# Nanobody variants against a Gordonia DUF4333 domain-containing protein

The target is a DUF4333 domain-containing protein from Gordonia.

Target sequence: MRARIAGGIAAAAVVFAGLTGCSVEASVGGKSVSKSELETKAKAALQPQVNVTFDEFRCQGGLELKTGKTQQCAIQFNNQWQIVNVTATDDDGKFNVKTVPGIVPQPEWAK

Starting nanobody, numbered sequentially along the chain: QVQLQESGGGLVQPGGSLRLSCAASGTTSFGLLMGWYRQAPGKERELVASIDLFGSADYAESVEGRFTISRDNVKNTLYLQMNSLKPEDTAMYYCRDESQKSWGQGTQVTVSS

Predicted complex (target, then binder):
């Protein structure tokens, strides 16, 4: 049984054991999105899931908006970093933003 | 440095429930990953449950299905709902901010039989 996508502190979610992260969908226009726009849009998709402000939200690069293309991002909050994977889910500008459970050292590309 | 204070422990019968709370003090918020640990007499401290900022939780096999970890990021409060308690759950329970590697004083849970 997979964990449901948990929206922020909305405790209606049934938490299942495993490596399930928070997953949300966002969208933009165009054929690709720049690094800075991806950071803005992906951050905006995740912020409503928690009632605090991330200290940093950084991506390694932009994203081609073609199904299956991916980009790695990361959140910094209170001196800890967490990986966020972004995946284009269609060719029309939709993408999924999914946290990877656990903490990591600051990524080199986020320095 | 965050200081952590646990509460909500006590004496409970087998099959009963308790809800533990952990509050942070000072000017800092909880980190990305918070956890509950427990230590029974003569045993090593073990992780019971952890939860990240987004509510993604992981549990020790021995408590899965019976315990639920949650957090309130605005109030900087961590919770552990413990249901269907067993004598083997008897321990001192500690909350931990994994980034700071510091422990609170603990709250005792005793499941009498």
């Amino acid at each position: 049984m997979r964990a449901r996508i948990a929206g922020g502190i909305a405790a209606a979610a049934v938490v299942f054991a495993g490596l399930t992260g928070c997953s949300v969908e966002a969208s933009v226009g165009g054929k690709s999105v720049s690094k800075s726009e991806l950071e803005t849009k992906a951050k905006a998709a995740l912020q409503p899931q928690v009632n605090v402000t991330f200290d940093e939200f950084r991506c390694q690069g932009g994203l081609e908006l073609k199904t299956g293309k991916t980009q790695q991002c990361a959140i910094q909050f209170n001196n800890q970093w967490q990986i966020v994977n972004v995946t284009a889910t269609d060719d029309d500008g939709k993408f999924n933003v999914k946290t990877v459970p656990g903490i990591v050292p600051q990524p080199e590309w986020a320095k | 440095q965050v200081q952590l204070q646990e509460s909500g422990g006590g004496l409970v019968q087998p099959g009963g429930s308790l809800r533990l709370s952990c509050a942070a003090s000072g000017t800092t918020s909880f980190g990305l990953l918070m956890g509950w640990y427990r230590q029974a007499p003569g045993k090593e401290r073990e992780l019971v449950a952890s939860i990240d900022l987004f509510g993604s939780a992981d549990y020790a096999e021995s408590v899965e299905g019976r315990f639920t970890i949650s957090r309130d990021n605005v109030k900087n409060t961590l919770y552990l709902q413990m249901n269907s308690l067993k004598p083997e759950d008897t321990a001192m329970y500690y909350c931990r901010d994994e980034s700071q590697k510091s422990w609170g004083q603990g709250t005792q849970v005793t499941v009498s039989s």

All structures and binding outcomes here are computed predictions, not measurements.

## Step 1

The changes are F30S/L53V/S99Q. Binder F30 makes a backbone hydrogen bond to target N78, L53 rests against target V50, V52 and F77, and S99 hydrogen-bonds to target Q80. In this mutant, predicted binding is greatly diminished, and the starting design remains the running best. No reliable pose emerges. Shortening L53 may weaken a hydrophobic contact, though the three effects cannot be separated.

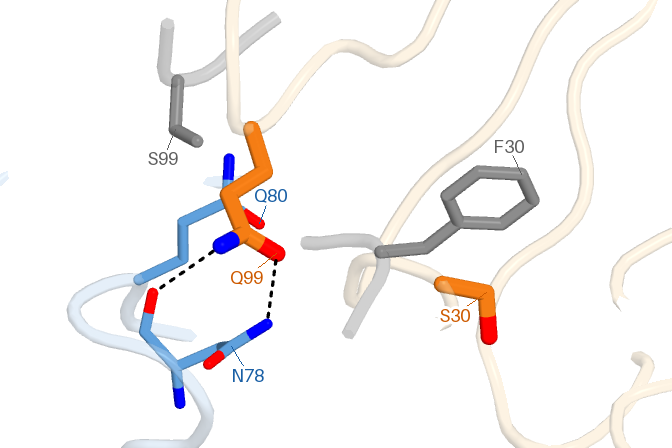
S99Q and F30S are shown with target N78 and Q80, with old side chains gray, new ones orange and target residues blue. Dashes in these pictures mark polar contacts in a single prediction; a bond that most other predictions lack is treated as absent in the text.

## Step 2

A57W/D58N/Q100Y alters binder A57, which grazes target G18, and two residues without steady contacts. The binder bearing these changes is predicted to engage the target more tightly, and becomes the running best. W57 lies against target L19, while N58 and Y100 have no steady partner. The indole plausibly adds hydrophobic contact in this pose, although it is not tested alone.

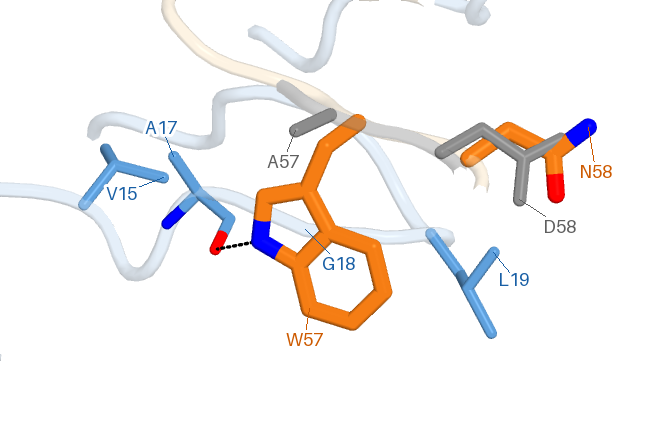
A57W and D58N are shown with target V15, A17, G18 and L19.

## Step 3

F30L/L32F lies in CDR1. Binder F30 has its backbone bond to target N78, while L32 contacts target F77, Q80, W81, Q82 and I103. The variant is expected to be better able to bind, and is carried forward. F32 gains target I75 but loses W81 and a backbone bond to Q80, and L30 only brushes target F77 and N78. An aromatic ring may fill this largely hydrophobic site more fully.

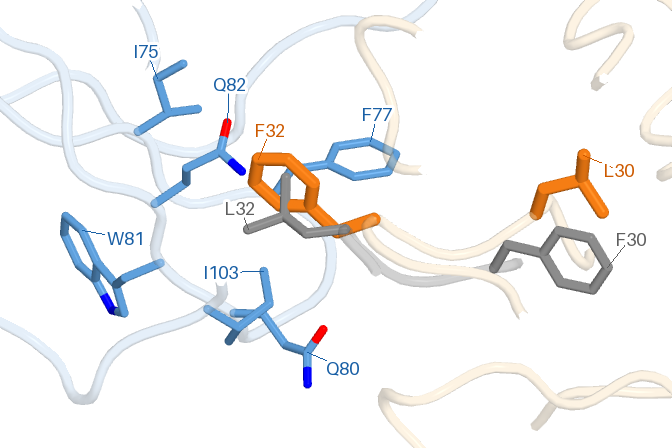
L32F and F30L are shown with target I75, F77, Q80, W81, Q82 and I103.

## Step 4

W57T/N58L falls in CDR2. Binder W57 now rests on target G18 and L19, with a backbone-to-backbone hydrogen bond to G18, and N58 grazes target L19. When the pair is introduced, predicted binding declines, so neither change is kept. L58 settles against target L19, but T57 scarcely reaches it. The leucine apparently cannot make up for the lost indole.

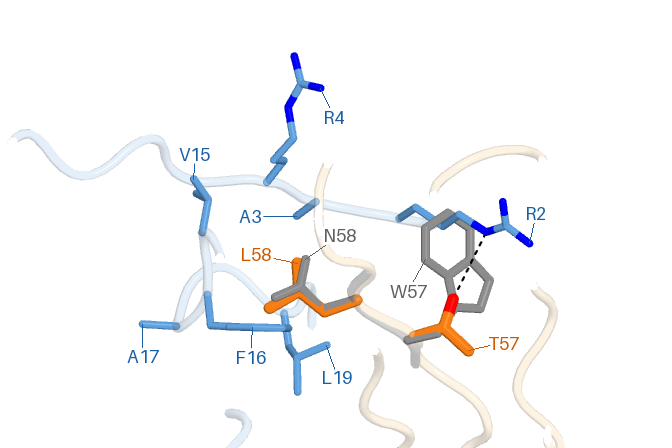
W57T and N58L are shown with target V15, F16, A17 and L19, with the old binder overlaid on the new pose.

## Step 5

T28S/W57A replaces binder T28, which has no steady contact, and W57, which covers target G18 and L19. Modelled binding is diminished, and the mutant is set aside. The pose shifts, S28 finds no partner, and A57 only skims target L19. Lost tryptophan packing, with nothing to compensate, is the likelier cause.

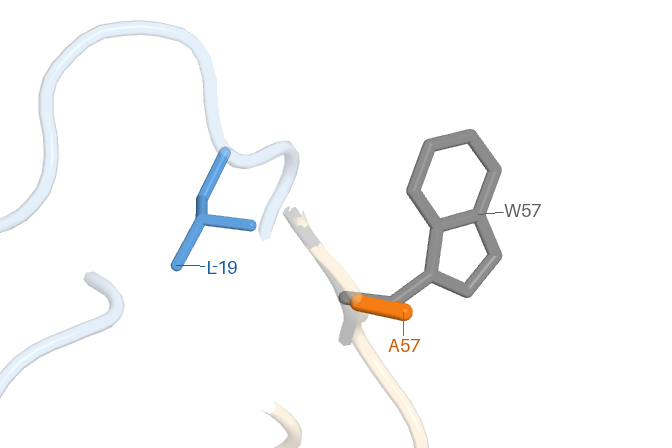
W57A is shown with target L19, with the old binder overlaid on the new pose.

## Step 6

In D52E/W57A/Y59F, the outgoing D52 hydrogen-bonds to target Q82, W57 covers target G18 and L19, and Y59 has no steady contact. This binder is predicted to engage less tightly than the running best, which stands. In a shifted pose, E52 keeps the bond to target Q82 and reaches P101, A57 grazes target L19, and F59 stays uninvolved. The added contact seems insufficient to offset the missing indole.

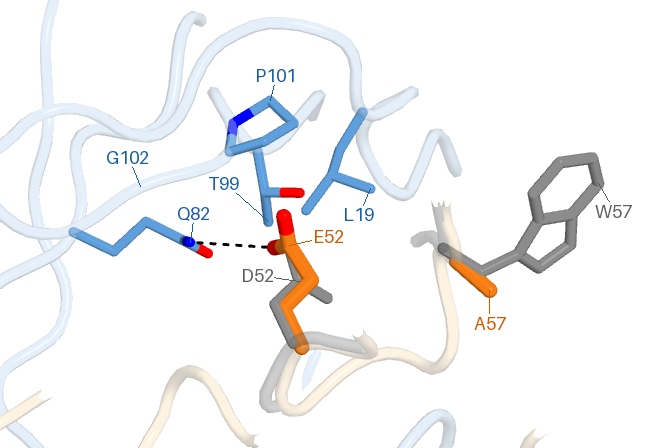
D52E and W57A are shown with target L19, Q82 and P101, with the old binder overlaid on the new pose.

## Step 7

D52E/W57A again replaces the binder's partners for target Q82, G18 and L19, this time leaving Y59 intact. The variant is expected to be less able to bind, and is dropped. The pose shifts, leaving E52 in marginal contact with target Q82 and A57 with target L19. The previous decline therefore does not appear to require Y59F.

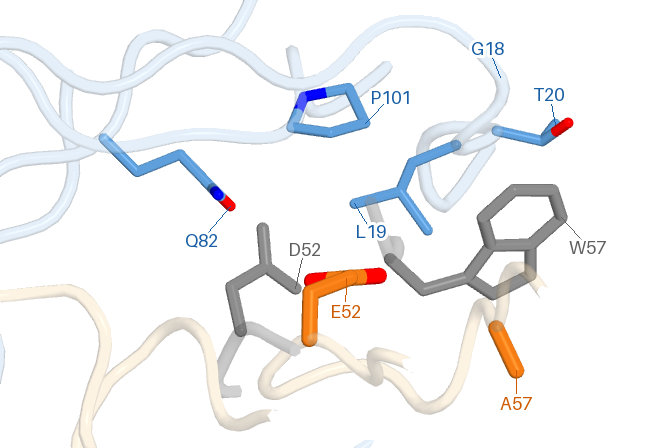
D52E and W57A are shown with target G18, L19, T20, Q82 and P101.

## Step 8

D52F/W57T/S99N affects the hydrogen bonds from binder D52 and S99 to target Q82 and Q80, along with the W57 contact at target G18 and L19. With these changes, computed binding declines sharply, and the running best stands. The complex cannot be modelled confidently. Phenylalanine lacks aspartate's hydrogen-bonding group, which may compound the loss of tryptophan.

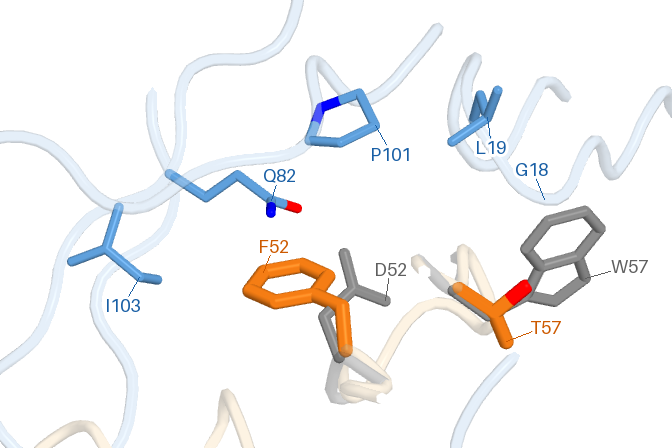
W57T and D52F are shown with target G18, L19, Q82 and P101, with the variant overlaid on the earlier pose.

## Step 9

S29W/F54M replaces binder S29, which brushes target F77, and binder F54, which sits among target C22, Q49, V50, F54, I75 and T99. Predicted binding is greatly diminished, and the mutant is discarded. No dependable pose is found. Flexible methionine may fill the pocket less well than a ring, or tryptophan may crowd CDR1.

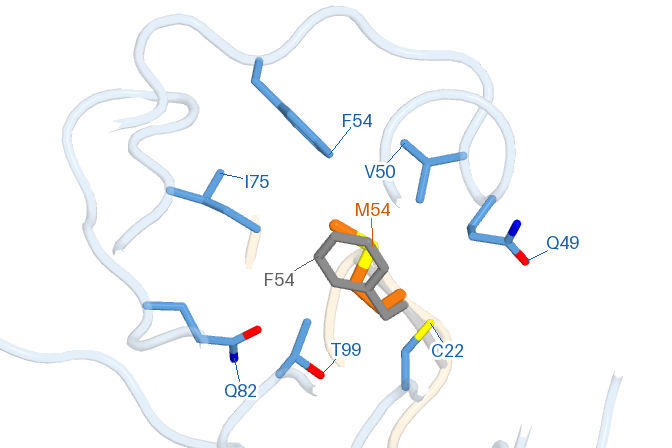
F54M is shown with target C22, Q49, V50, F54, I75 and T99, with the variant overlaid on the earlier pose.

## Step 10

S29L/F32Y/F54L alters binder S29 beside target F77, F32 against target I75, F77, Q80, Q82 and I103, and binder F54 in its pocket. The resulting binder is predicted to engage far less tightly than the running best, and is not kept. Its placement is uncertain. A buried tyrosine hydroxyl or an underfilled pocket around L54 could be responsible.

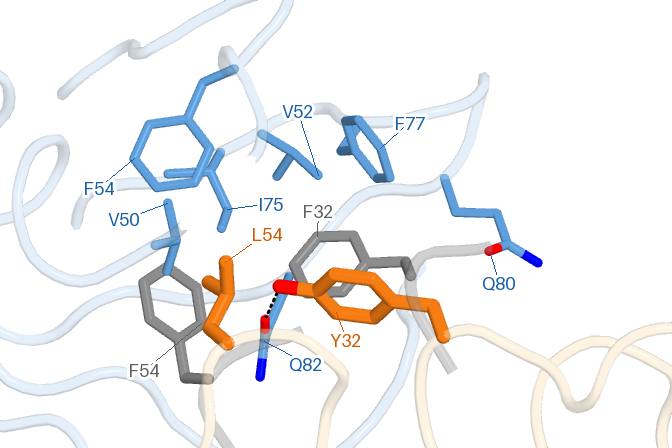
F54L and F32Y are shown with target V50, V52, F54, I75, F77, Q80 and Q82.

## Step 11

L30V/F32A/L53V involves three binder residues around target F77: L30 grazes it, while F32 and L53 press against it. The variant is expected to be far less able to bind, leaving the running best unchanged. There is no trustworthy pose to inspect, but shrinking all three side chains probably removes much of the hydrophobic packing.

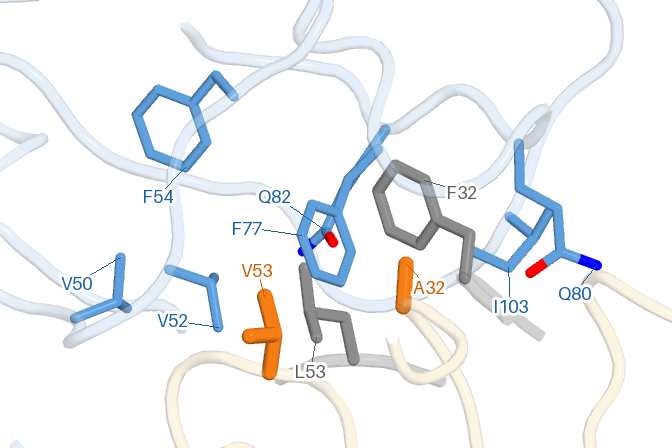
F32A and L53V are shown with target V50, V52, F77, Q80, Q82 and I103.

## Step 12

L30R/G31P/W57Y replaces binder L30 and G31, both lightly touching target F77 and N78, and W57 on target G18 and L19. When these changes are introduced, predicted binding falls steeply, and none is retained. The pose is unresolved. Proline may restrict the CDR1 backbone, though the added charge or smaller ring could also contribute.

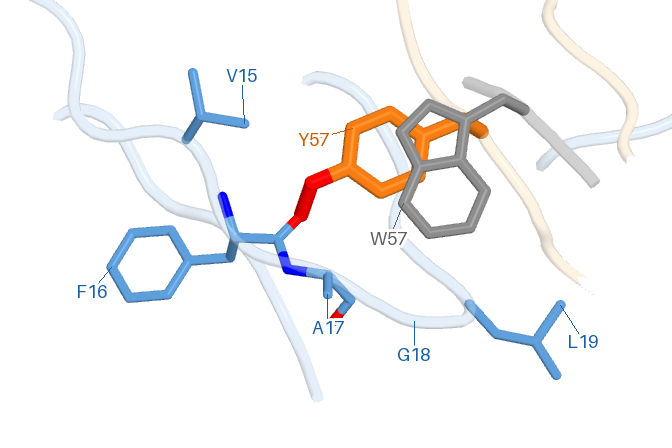
W57Y is shown with target V15, F16, A17, G18 and L19.

## Step 13

L30S/Y100L alters binder L30, which skims target F77 and N78, and Y100, which now brushes target N78. Modelled binding is greatly diminished, and the mutant is set aside. The pose shifts, with S30 keeping the light contacts and L100 making no steady ones. These small contact differences do not explain so large a decline.

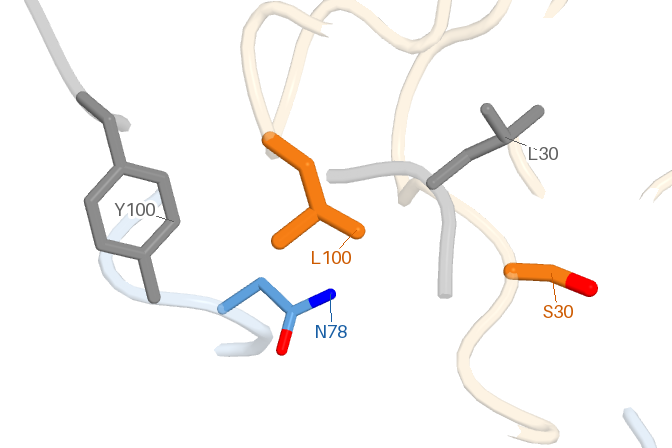
L30S and Y100L are shown with target N78.

## Step 14

The changes are S50G/D52E/W57A. Binder S50 has no steady contact, D52 bonds to target Q82, and W57 covers target G18 and L19. The binder bearing all three is predicted to engage more tightly, and becomes the running best.

In a shifted pose, G50 lightly touches target V15, F16 and L19, E52 lies against target L19, G21 and P101, and A57 grazes target L19. Binder L33 gains target F16 and F32 gains target W81, while both lose I103. Only S50G distinguishes this variant from step 7, so glycine makes the difference in this background. Removing the side chain may let the target's hydrophobic V15–L19 segment approach in a way that no longer needs tryptophan.

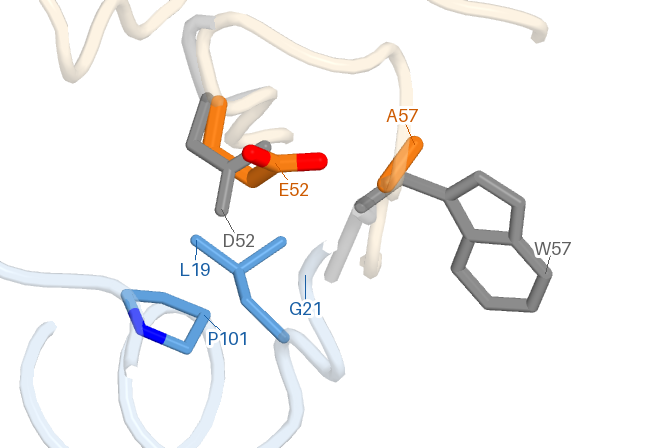
W57A and D52E are shown with target L19, G21 and P101, with the old binder overlaid on the new pose.

## Step 15

A57P/D97S replaces binder residues in faint contact with target L19 and Q80, respectively. The variant is expected to be far less able to bind, and is dropped. P57 still grazes target L19, and S97 has no steady partner. Binder E52 trades target G21 for hydrogen bonds to Q82 and G102, while S29 loses a backbone bond to target N78. Proline may distort CDR2, but the contacts give no clear explanation.

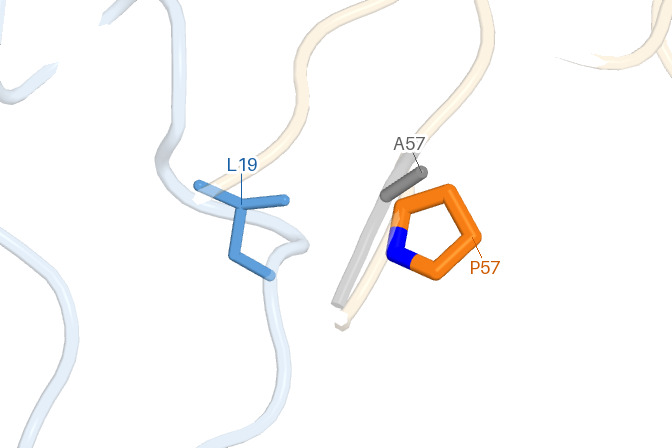
A57P is shown with target L19.

## Step 16

I51M/L53S/S56N lies within CDR2. Binder I51 brushes target L19, L53 rests on target V50, V52 and F77, and S56 hydrogen-bonds to the backbone and side chain of target T20. With these changes, computed binding declines sharply, and the running best stands. No reliable pose results. Serine probably cannot replace leucine's hydrophobic contact, and asparagine may not fit the bonding geometry at target T20.

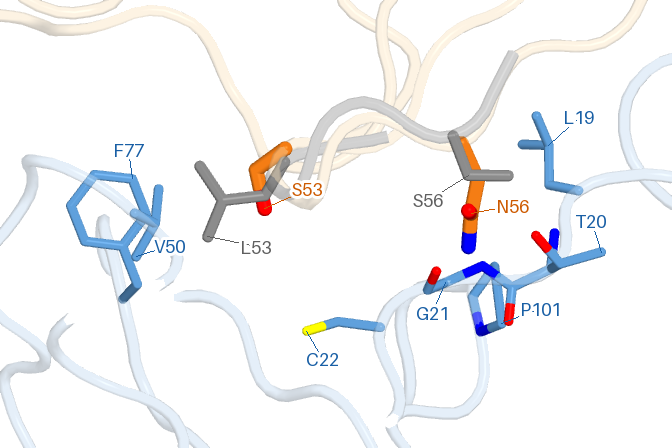
S56N and L53S are shown with target L19, T20, V50 and F77, with the variant overlaid on the earlier pose.

## Step 17

L33W/E52T/F54N alters binder L33 on target F16, E52 on target L19, G21 and P101, and binder F54 in its pocket. Predicted binding is greatly diminished, and the mutant is discarded. It cannot be placed with confidence. A polar amide in a mostly hydrophobic pocket is a plausible cause, although the other changes may share responsibility.

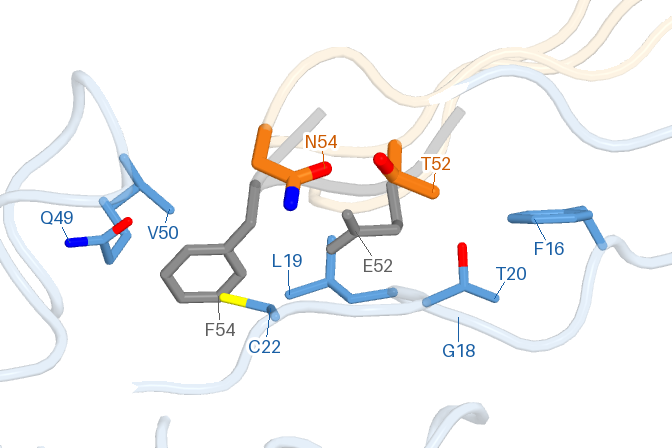
F54N and E52T are shown with target F16, L19, C22, Q49 and V50.

## Step 18

N58M/S99H replaces two hydrogen-bonding residues. Binder N58 bonds to the backbone of target V15 and contacts G18, while S99 bonds to target Q80. This binder is predicted to engage more tightly than the running best, and replaces it. Both bonds disappear, but M58 lies against target F16 and L19, and H99 stays against target Q80. Binder L33 also gains target V14, V15 and I103. Broader hydrophobic packing may outweigh the lost bonds, though neither change is tested alone.

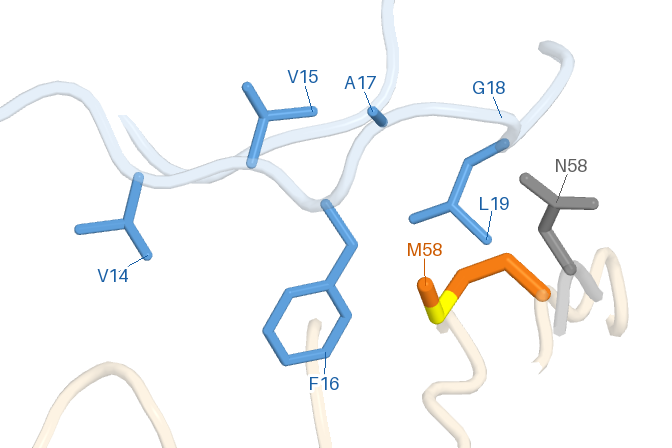
N58M is shown with target V14, V15, F16, A17, G18 and L19.

## Step 19

G50S/E52D restores two starting residues. Binder G50 skims target F16 and L19, and E52 rests on target L19. The variant is expected to be far less able to bind, and is not kept. The pose shifts: S50 has no steady contact, D52 regains the bond to target Q82, L33 loses target V14 and V15, and F32 loses target W81. As in step 14, glycine seems to permit a packing arrangement that extra hydrogen bonds do not replace.

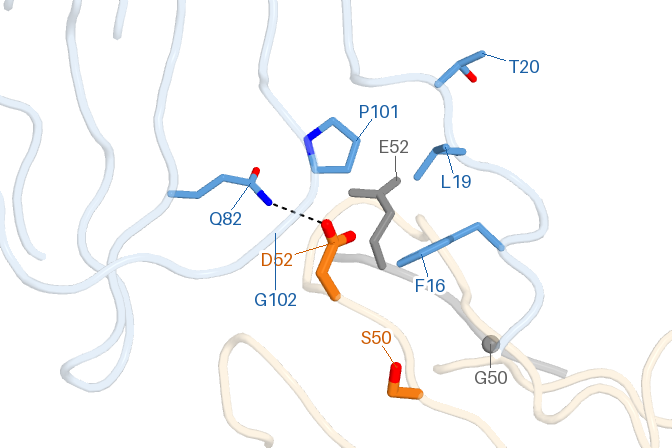
E52D and G50S are shown with target F16, L19, T20, Q82, P101 and G102.

## The final design and what the predictions favor

The overall best design comes from step 18 and is predicted to bind far better than the starting nanobody. It carries F30L/L32F/S50G/D52E/D58M/S99H/Q100Y, with position 57 back at alanine.

Final sequence: QVQLQESGGGLVQPGGSLRLSCAASGTTSLGFLMGWYRQAPGKERELVAGIELFGSAMYAESVEGRFTISRDNVKNTLYLQMNSLKPEDTAMYYCRDEHYKSWGQGTQVTVSS

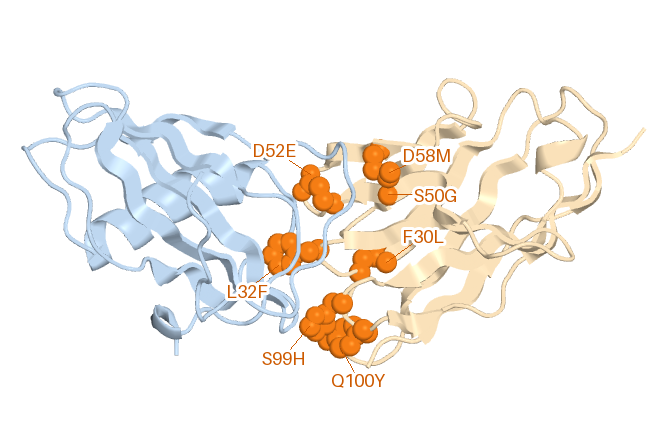
The whole final complex is shown with the target pale blue, the binder pale orange and side chains that differ from the start as orange spheres.

The predictions favor a hydrophobic core built from CDR1 and CDR2. Binder position 32 suits a phenylalanine against target I75, F77, W81 and I103, position 53 a leucine against target V50, V52 and F77, and position 54 a phenylalanine among target C22, V50, F54 and I75.

They also favor covering the target's V14–L19 segment. Binder W57 appears useful while position 50 is serine, but the preferred arrangement combines a space-making G50 with E52, A57 and nonpolar L33 and M58. Around this core, binder S56 hydrogen-bonds to target T20, S29 makes a backbone bond to target N78, and H99 rests against target Q80.

The models disfavor variants with smaller or more polar residues at binder positions 32, 53 and 54, proline at 31 or 57, the L30S/Y100L pair, or a return to S50 and D52 once W57 is gone. Each of these cautions rests on changes made in combination. Overall, the predictions favor preserving close hydrophobic packing, even at the cost of some hydrogen bonds.